Q: What is the target, and where does the binder sit?

A: It is a bacterial regulatory protein of the ArsR family. The binder, a nanobody, covers a mostly helical patch with adjoining loops and strands. All structures and binding outcomes here are computer predictions, not measurements.

Q: The target sequence is: MTITLPNPTSRQQSTCCTPTETTIPRPAESRDLARRLKALSDPTRLQLLQLVAAHPGGRACICDLTEPLGVTQPTVSHHMKLLAESGFVTREQQGKWAHYTIRPEALNDIGQRLASLSHPCS

The starting nanobody is: QLQLVESGGGLVQAGGSLRLSCTASGSTYIMGWFRQGPGKEREFVASIFVESGDTYYADSVKGRFTISRDNAKNTLYLQMNSLKSEDTAVYYCAAWVYGASGRLSSHWGKGTRVTVSS

Modelled complex:
Amino acid sequence: MTITLPNPTSRQQSTCCTPTETTIPRPAESRDLARRLKALSDPTRLQLLQLVAAHPGGRACICDLTEPLGVTQPTVSHHMKLLAESGFVTREQQGKWAHYTIRPEALNDIGQRLASLSHPCS
Amino acid sequence: QLQLVESGGGLVQAGGSLRLSCTASGSTYIMGWFRQGPGKEREFVASIFVESGDTYYADSVKGRFTISRDNAKNTLYLQMNSLKSEDTAVYYCAAWVYGASGRLSSHWGKGTRVTVSS
């Protein structure tokens, strides 16, 4: 069994159509994914994450996050704490300002888990 | 140096509409509108991420104002409908760009006055 990239009209017979129990998420895996998705579900929090990702190196000072979205520094700190607790950013105090760095592996993992749902075996 | 030039302000009756424009002289990552009413601090109105087109609004203007951008003209717009007297303010165009240091820097226009009369 092999998931083969894009050959729909000359399709070979063997693709992703041999599911096993090891490909079906266990309840704990589903709960972890749900928790992480919940951390991303707030519009303001998601936008803050997008703003951090848009900075060079995926790293932004808290001072650069407040004004473009019209949110206060305590509100930014709250949202960034939730993102950090769920593994999407790291925080570093640098002088008087906190800096946040995106963790792309955490986002890539979510993307891969969601993408696996889009490959029907039919 | 990034230049932001606003236009479109004026006097309008309550319930009326007005469209503000802001032309940027260079590339931006985020653009937005802020306003400062008489005796008040400057407050956020709306912003747009240039690449994705995602938009954000202050609660006080949601459903009445629409931010948009013409990428070819590098021009930001604010369509203001159902205007109220509390919308009276100087409206400032703002943009965020990456400077030479890699830090996001803000740039501001001089503002355009909007007066809503009853």

How do they meet?

A: Numbering runs sequentially along each chain, without an antibody scheme. Binder I30, S47 and W96 gather around target P68, while binder R42 and R103 form salt bridges with target E67 and D64, respectively. Swaps are always in the binder, made on the best design so far; the residues they touch are the target's.

Q: What does I to F at position 30 do?

A: I30 rests against target P68. The variant is less likely to bind, by the model, and has no reliable pose. A rigid ring may be too bulky here.

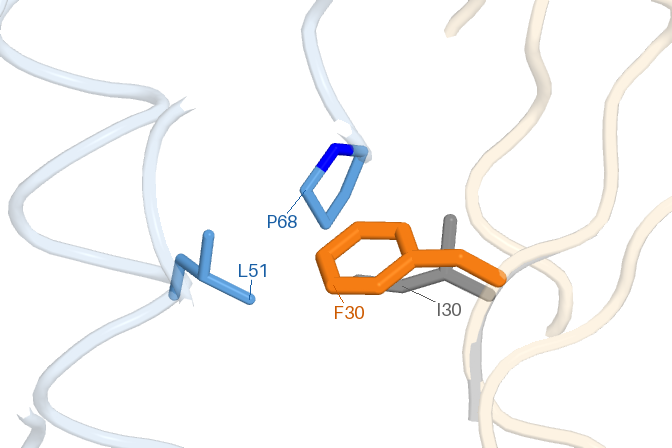
I to F at position 30, old side chain gray and new orange, with target L51 and P68 blue. In every panel, a dashed line is a polar contact in that particular model; the text counts only contacts that most of the models share.

Q: And S to M at position 47?

A: S47 hydrogen-bonds to the backbone of target P68. This swap comes out behind in the prediction. Its placement is uncertain, but methionine lacks the hydroxyl for that bond, a plausible cost.

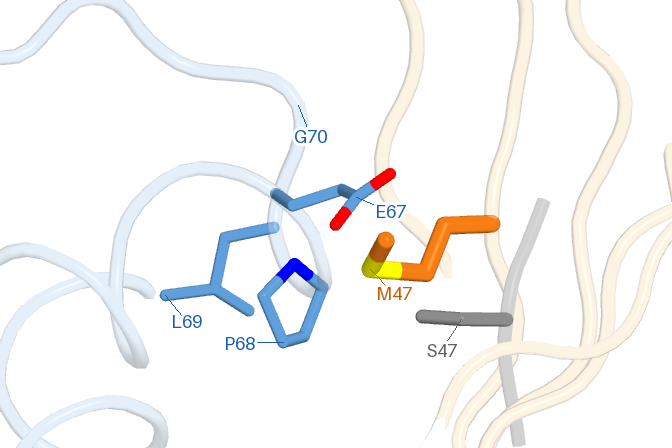
S to M at position 47, near target P68 and L69.

Q: What about Y to F at position 29?

A: Y29 has no lasting target contact. The swap comes out ahead and is kept. F29 packs against target L51 and A54, and binder R103 adds packing on D64. Shedding the hydroxyl probably lets the ring settle onto this nonpolar patch.

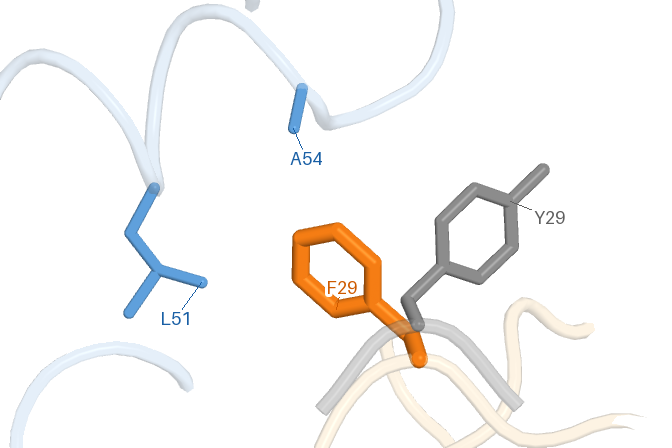
Y to F at position 29, near target L51 and A54.

Q: Next, F to N at position 29 with D to Q at position 54?

A: F29 touches target L51 and A54; binder D54 hydrogen-bonds to Q47. The prediction is about level, so neither is kept. N29 loses the packing and Q54 only grazes Q47 and Q50, but a new hydrogen bond from binder W96 to E67 may compensate.

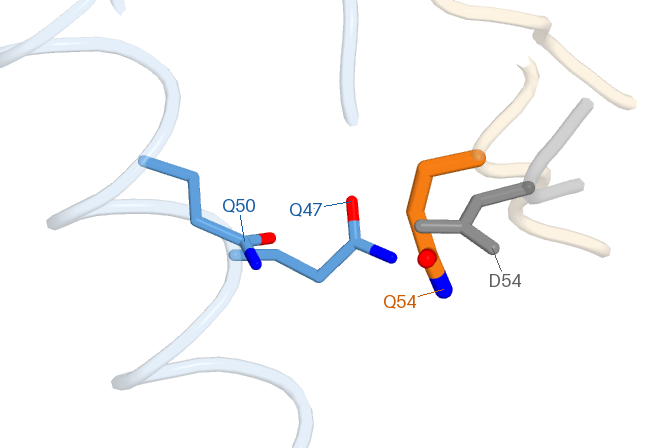
D to Q at position 54, near target Q47 and Q50.

Q: How about S to N at position 47, W to K at position 96 and L to H at position 104?

A: S47 bonds to target P68, W96 lies against E67 and P68, and L104 against H55 and D64. The model finds binding far less likely and cannot settle on a pose. Replacing two hydrophobic residues may strip away packing, though no swap is isolated.

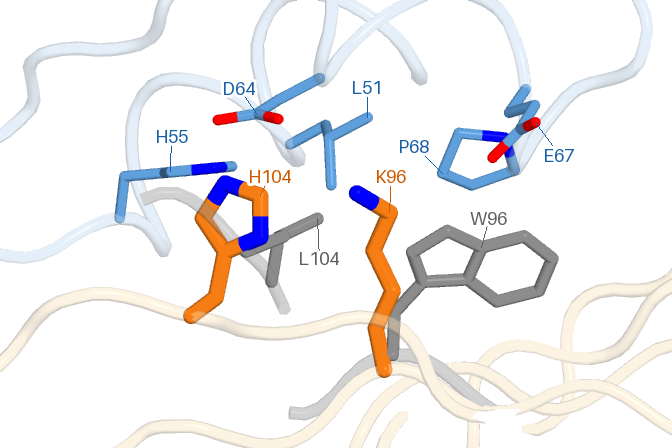
L to H at position 104 and W to K at position 96, laid onto the earlier pose near target H55, D64, E67 and P68.

Q: And Y to H at position 56, W to I at position 96 and Y to F at position 98?

A: Y56 touches target Q47 and L69, and W96 touches E67 and P68. Y98 covers A54, H55 and P56, hydrogen-bonding to the backbone of the first two. This round falls far behind, without a dependable pose. Losing tryptophan's broad face or either tyrosine's contacts could contribute.

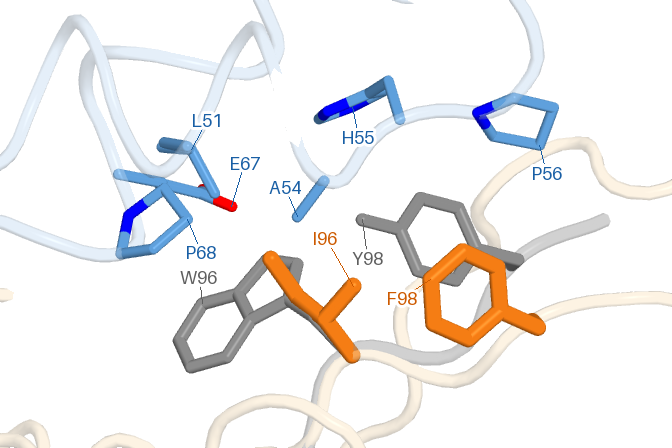
Y to F at position 98 and W to I at position 96, laid onto the earlier pose near target A54, H55, E67 and P68.

Q: What of F to L at position 29, F to D at position 49 and D to E at position 54?

A: F29 meets target L51 and A54, F49 meets Q47, Q50 and L69, and D54 bonds to Q47. Binding is predicted to be far less likely. No clear pose emerges; burying a charge at position 49 is one possible penalty.

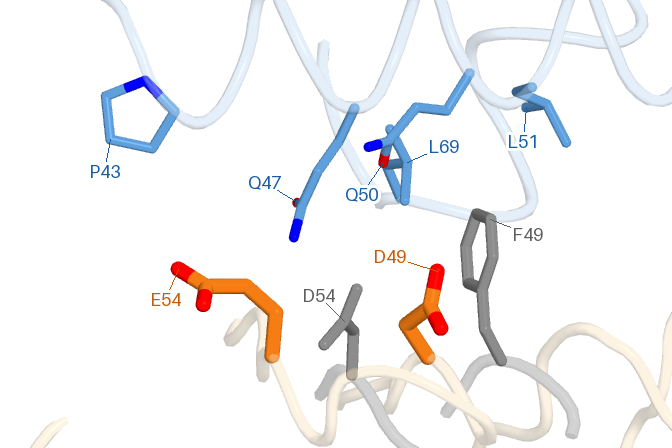
F to D at position 49 and D to E at position 54, near target Q47, Q50 and L69.

Q: Then F to Y at position 29 with I to V at position 30?

A: F29 sits on target L51 and A54, and I30 on P68. The pair comes out far behind and cannot be placed reliably. The starting design held a pose with Y29, which suggests valine is too short at position 30.

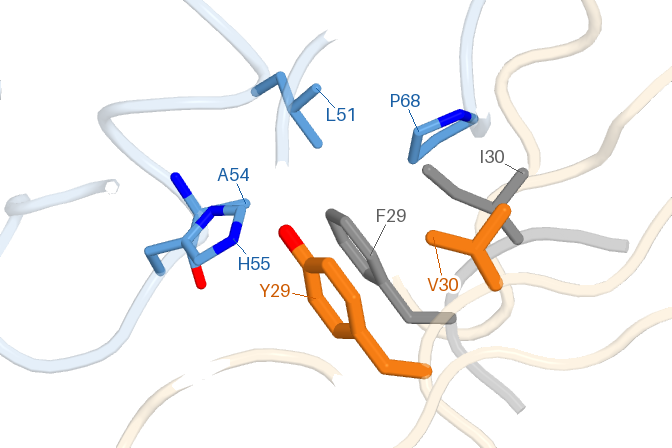
F to Y at position 29 and I to V at position 30, near target L51, A54 and P68.

Q: How do F to Y at position 49 and Y to L at position 98 fare?

A: F49 contacts target Q47, Q50 and L69; Y98 spans A54 to P56. The model rates binding about as likely, and neither is adopted. Y49 shifts onto L51 and A54, hydrogen-bonding to L51's backbone, while L98 retains only P56. Gains and losses may cancel.

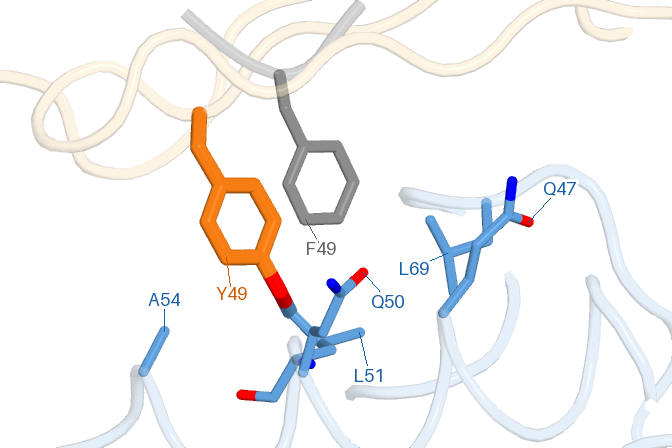
F to Y at position 49, near target Q47, L51 and A54.

Q: And D to L at position 54, W to V at position 96 and G to Y at position 102?

A: D54 bonds to target Q47, W96 covers E67 and P68, and G102 skims H55 and P56. The variant lands far behind in the prediction, its pose unresolved. Losing W96 is again a suspect, though the other swaps could matter.

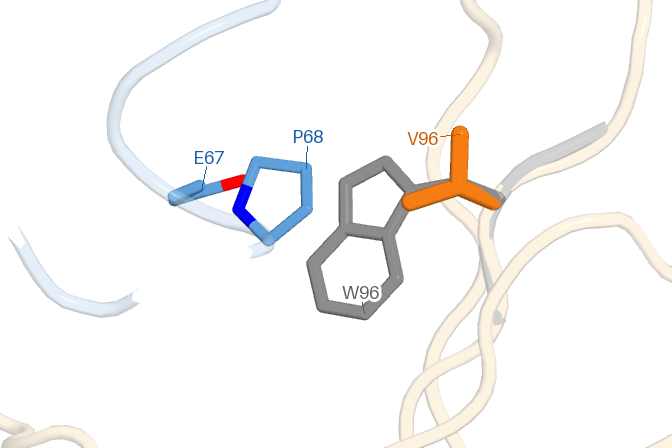
W to V at position 96, laid onto the earlier pose near target E67 and P68.

Q: What about F to L at position 49 with Y to K at position 56?

A: Both old rings touch target Q47 and L69, and F49 also Q50. This design is more likely to bind, by the model, and both swaps carry forward. L49 merely brushes L69, while K56 lies along T44, Q47 and L69 and hydrogen-bonds to L69's backbone. Binder I30 gains L51 and R103 gains C63, though Y98 loses packing on A54. The pair may let the interface reseat; neither earns the credit alone.

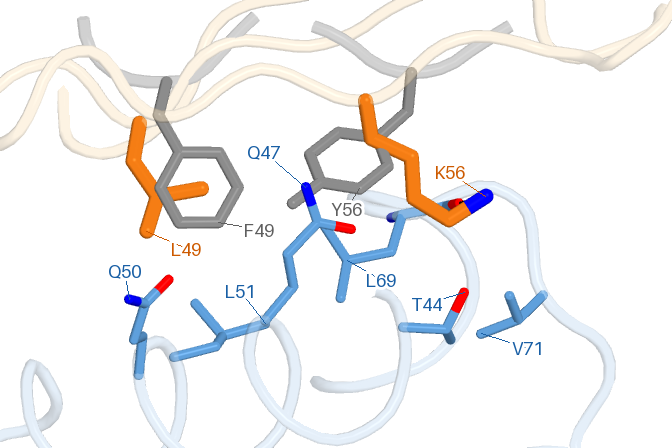
Y to K at position 56 and F to L at position 49, near target T44, Q47 and L69.

Q: Next, S to T at position 47 and R to Y at position 103?

A: S47 bonds to target P68; R103 touches C61 and C63 and pairs with D64. The round comes out behind. T47 keeps the bond and adds packing on P68. Y103 keeps both cysteines but trades D64 for packing and a hydrogen bond with H99. Threonine's extra methyl may crowd P68, though the two swaps' effects cannot be separated.

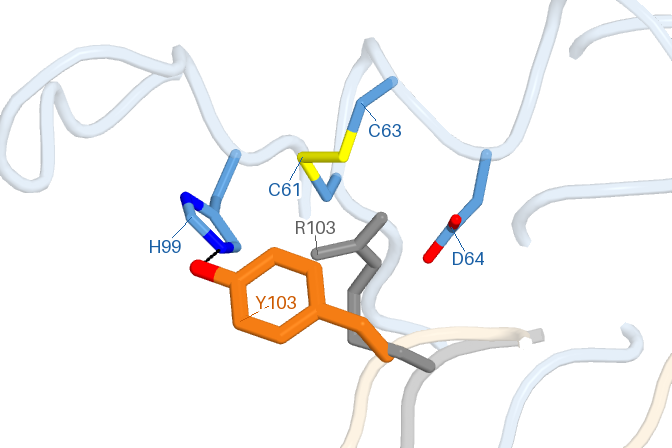
R to Y at position 103, near target C61, C63, D64 and H99.

Q: And F to S at position 29 with S to W at position 47?

A: F29 leans on target L51 and A54, and S47 bonds to P68. Binding becomes far less likely in the model, with no trustworthy pose. Serine probably gives up packing while tryptophan crowds a tight spot.

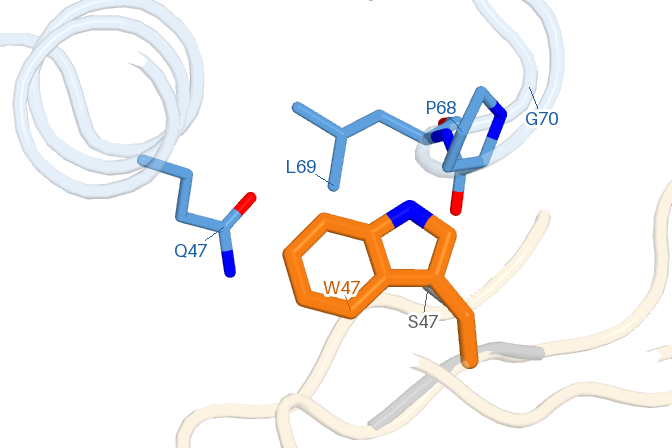
S to W at position 47, laid onto the earlier pose near target P68, L69 and G70.

Q: What does L to R at position 104 do?

A: L104 packs against target H55 and D64, its backbone hydrogen-bonding to D64. The prediction puts this swap behind. R104 finds no stable partner, and binder Y98 loses its hydrogen bonds and H55 packing, suggesting the long charged chain unsettles its neighbors.

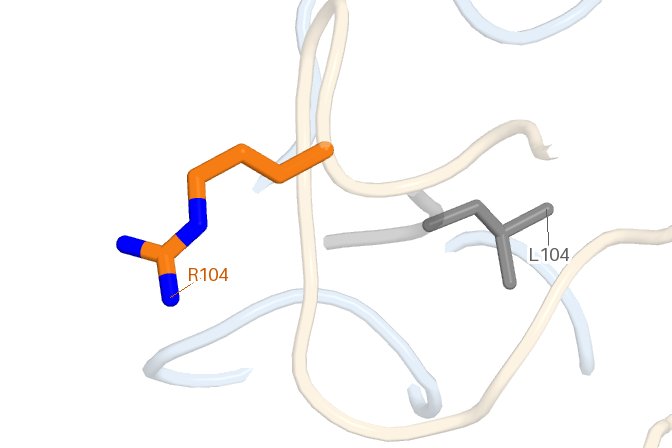
L to R at position 104, with the old binder laid onto the new pose.

Q: How about I to L at position 30, W to R at position 96 and G to H at position 102?

A: I30 touches target L51 and P68, W96 covers E67 and P68, and G102 just reaches H55. The round comes out far behind, with no settled pose. Two swaps alter residues lining P68, so disrupted packing there is a plausible cause.

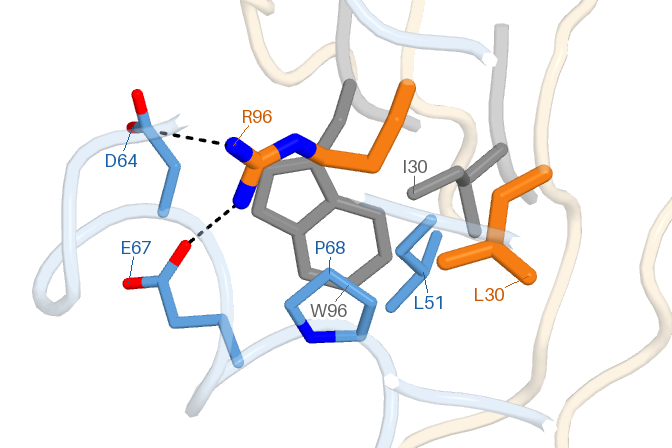
W to R at position 96 and I to L at position 30, near target L51, E67 and P68.

Q: And K to L at position 56?

A: K56 touches target T44, Q47 and L69, bonding to L69's backbone. The variant is less likely to bind, by the model. L56 keeps only the Q47 and L69 packing; binder F34 and W108 lose E67, and Y98 its bond to A54. The shorter chain may shift the binder's seating.

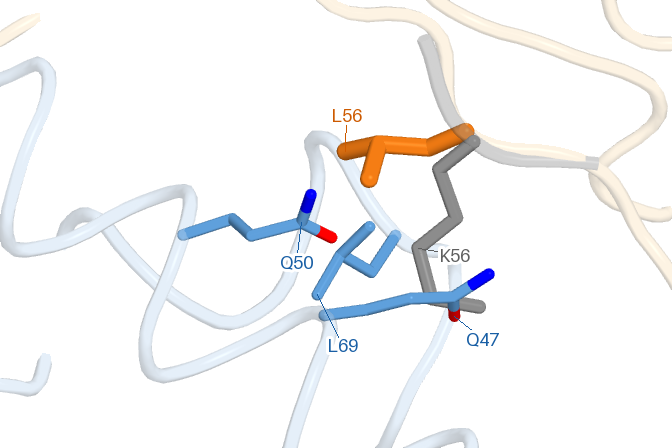
K to L at position 56, with the old binder laid onto the new pose, near target Q47, Q50 and L69.

Q: What about K to W at position 56, Y to L at position 98 and R to Y at position 103?

A: K56 lies along target T44, Q47 and L69. Y98 bonds to A54 and H55 and touches P56, while R103 meets C61 and C63 and pairs with D64. The trio comes out ahead in the prediction and is kept. W56 covers Q47 and L69, L98 retains P56, and Y103 rests against both cysteines and hydrogen-bonds to H99. Binder L49 gains A54, while F29 loses L51 and T55 loses a backbone bond to Q47. Broad aromatic packing may outweigh the lost polar contacts, though no swap is isolated.

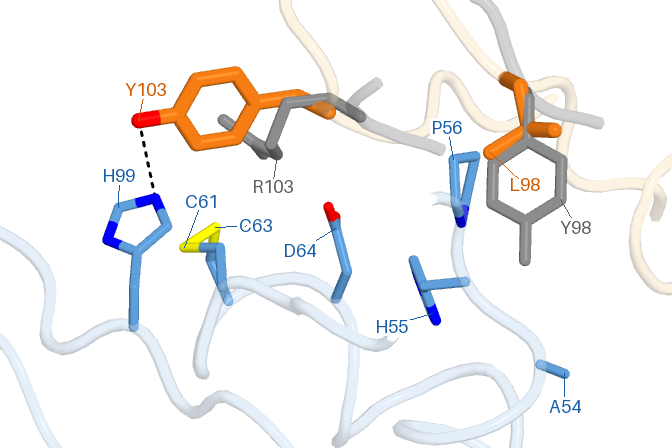
R to Y at position 103 and Y to L at position 98, near target P56, C61, C63 and H99.

Q: Then W to V at position 96 with Y to D at position 103?

A: W96 sits against target E67 and P68, and Y103 against C61, C63 and H99. Binding is far less likely, by the model, and the pose is uncertain. Both rings are gone, and aspartate may be repelled by target D64.

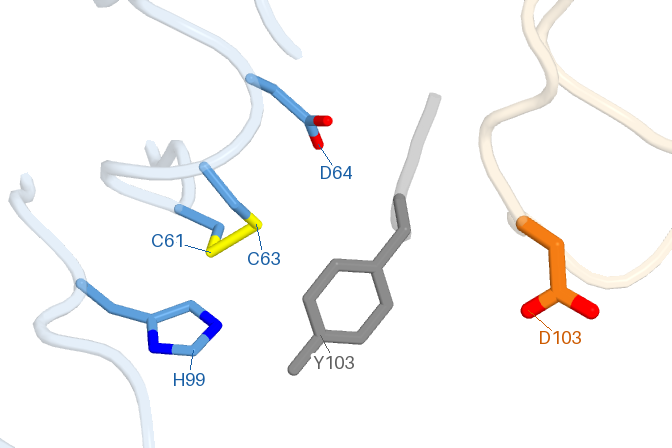
Y to D at position 103, laid onto the earlier pose near target C61, C63, D64 and H99.

Q: And F to T at position 29 with Y to R at position 103?

A: F29 now touches target A54 and H55; Y103 meets both cysteines and H99. The pair comes out behind. T29 makes no lasting contact, and R103 regains the D64 salt bridge but gives up H99. The bridge apparently does not repay those losses.

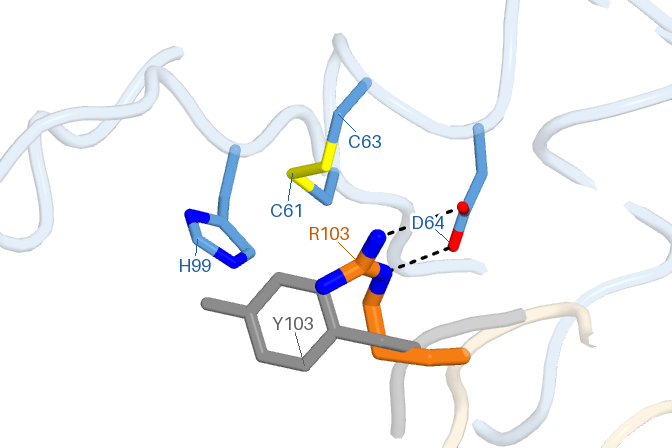
Y to R at position 103, near target C61, C63, D64 and H99.

Q: Which design is best overall?

A: The one that differs from the start by F29, L49, W56, L98 and Y103. It is far more likely to bind than the starting nanobody, by the model, with moderate confidence in the interface.

Its sequence is: QLQLVESGGGLVQAGGSLRLSCTASGSTFIMGWFRQGPGKEREFVASILVESGDTWYADSVKGRFTISRDNAKNTLYLQMNSLKSEDTAVYYCAAWVLGASGYLSSHWGKGTRVTVSS

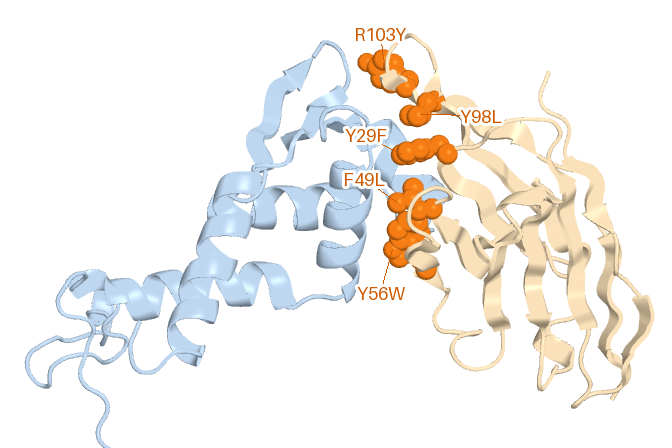
The final complex, target pale blue and binder pale orange, with side chains that differ from the start as orange spheres.

Q: What does this target want from a binder?

A: The predictions favor a snug fit around target E67 and P68: isoleucine at binder position 30, serine's small hydroxyl at 47 and tryptophan at 96. Every round altering one of these falls behind, although W96 is never swapped alone. Binder F34, R42 and W108 also meet E67, and F44 covers L69 and G70, but none is varied.

Around that core, they favor phenylalanine at 29 against target A54, a long or aromatic side chain at 56 along Q47 and L69, and leucine at 104. Leucines at 49 and 98 and a tyrosine at 103 reaching target H99 are favored in combination with other swaps. They argue against bulk at 30 or 47, leucine at 56 and arginine at 104, and, less certainly, against small or charged residues at 96 and acidic ones at 49 or 103.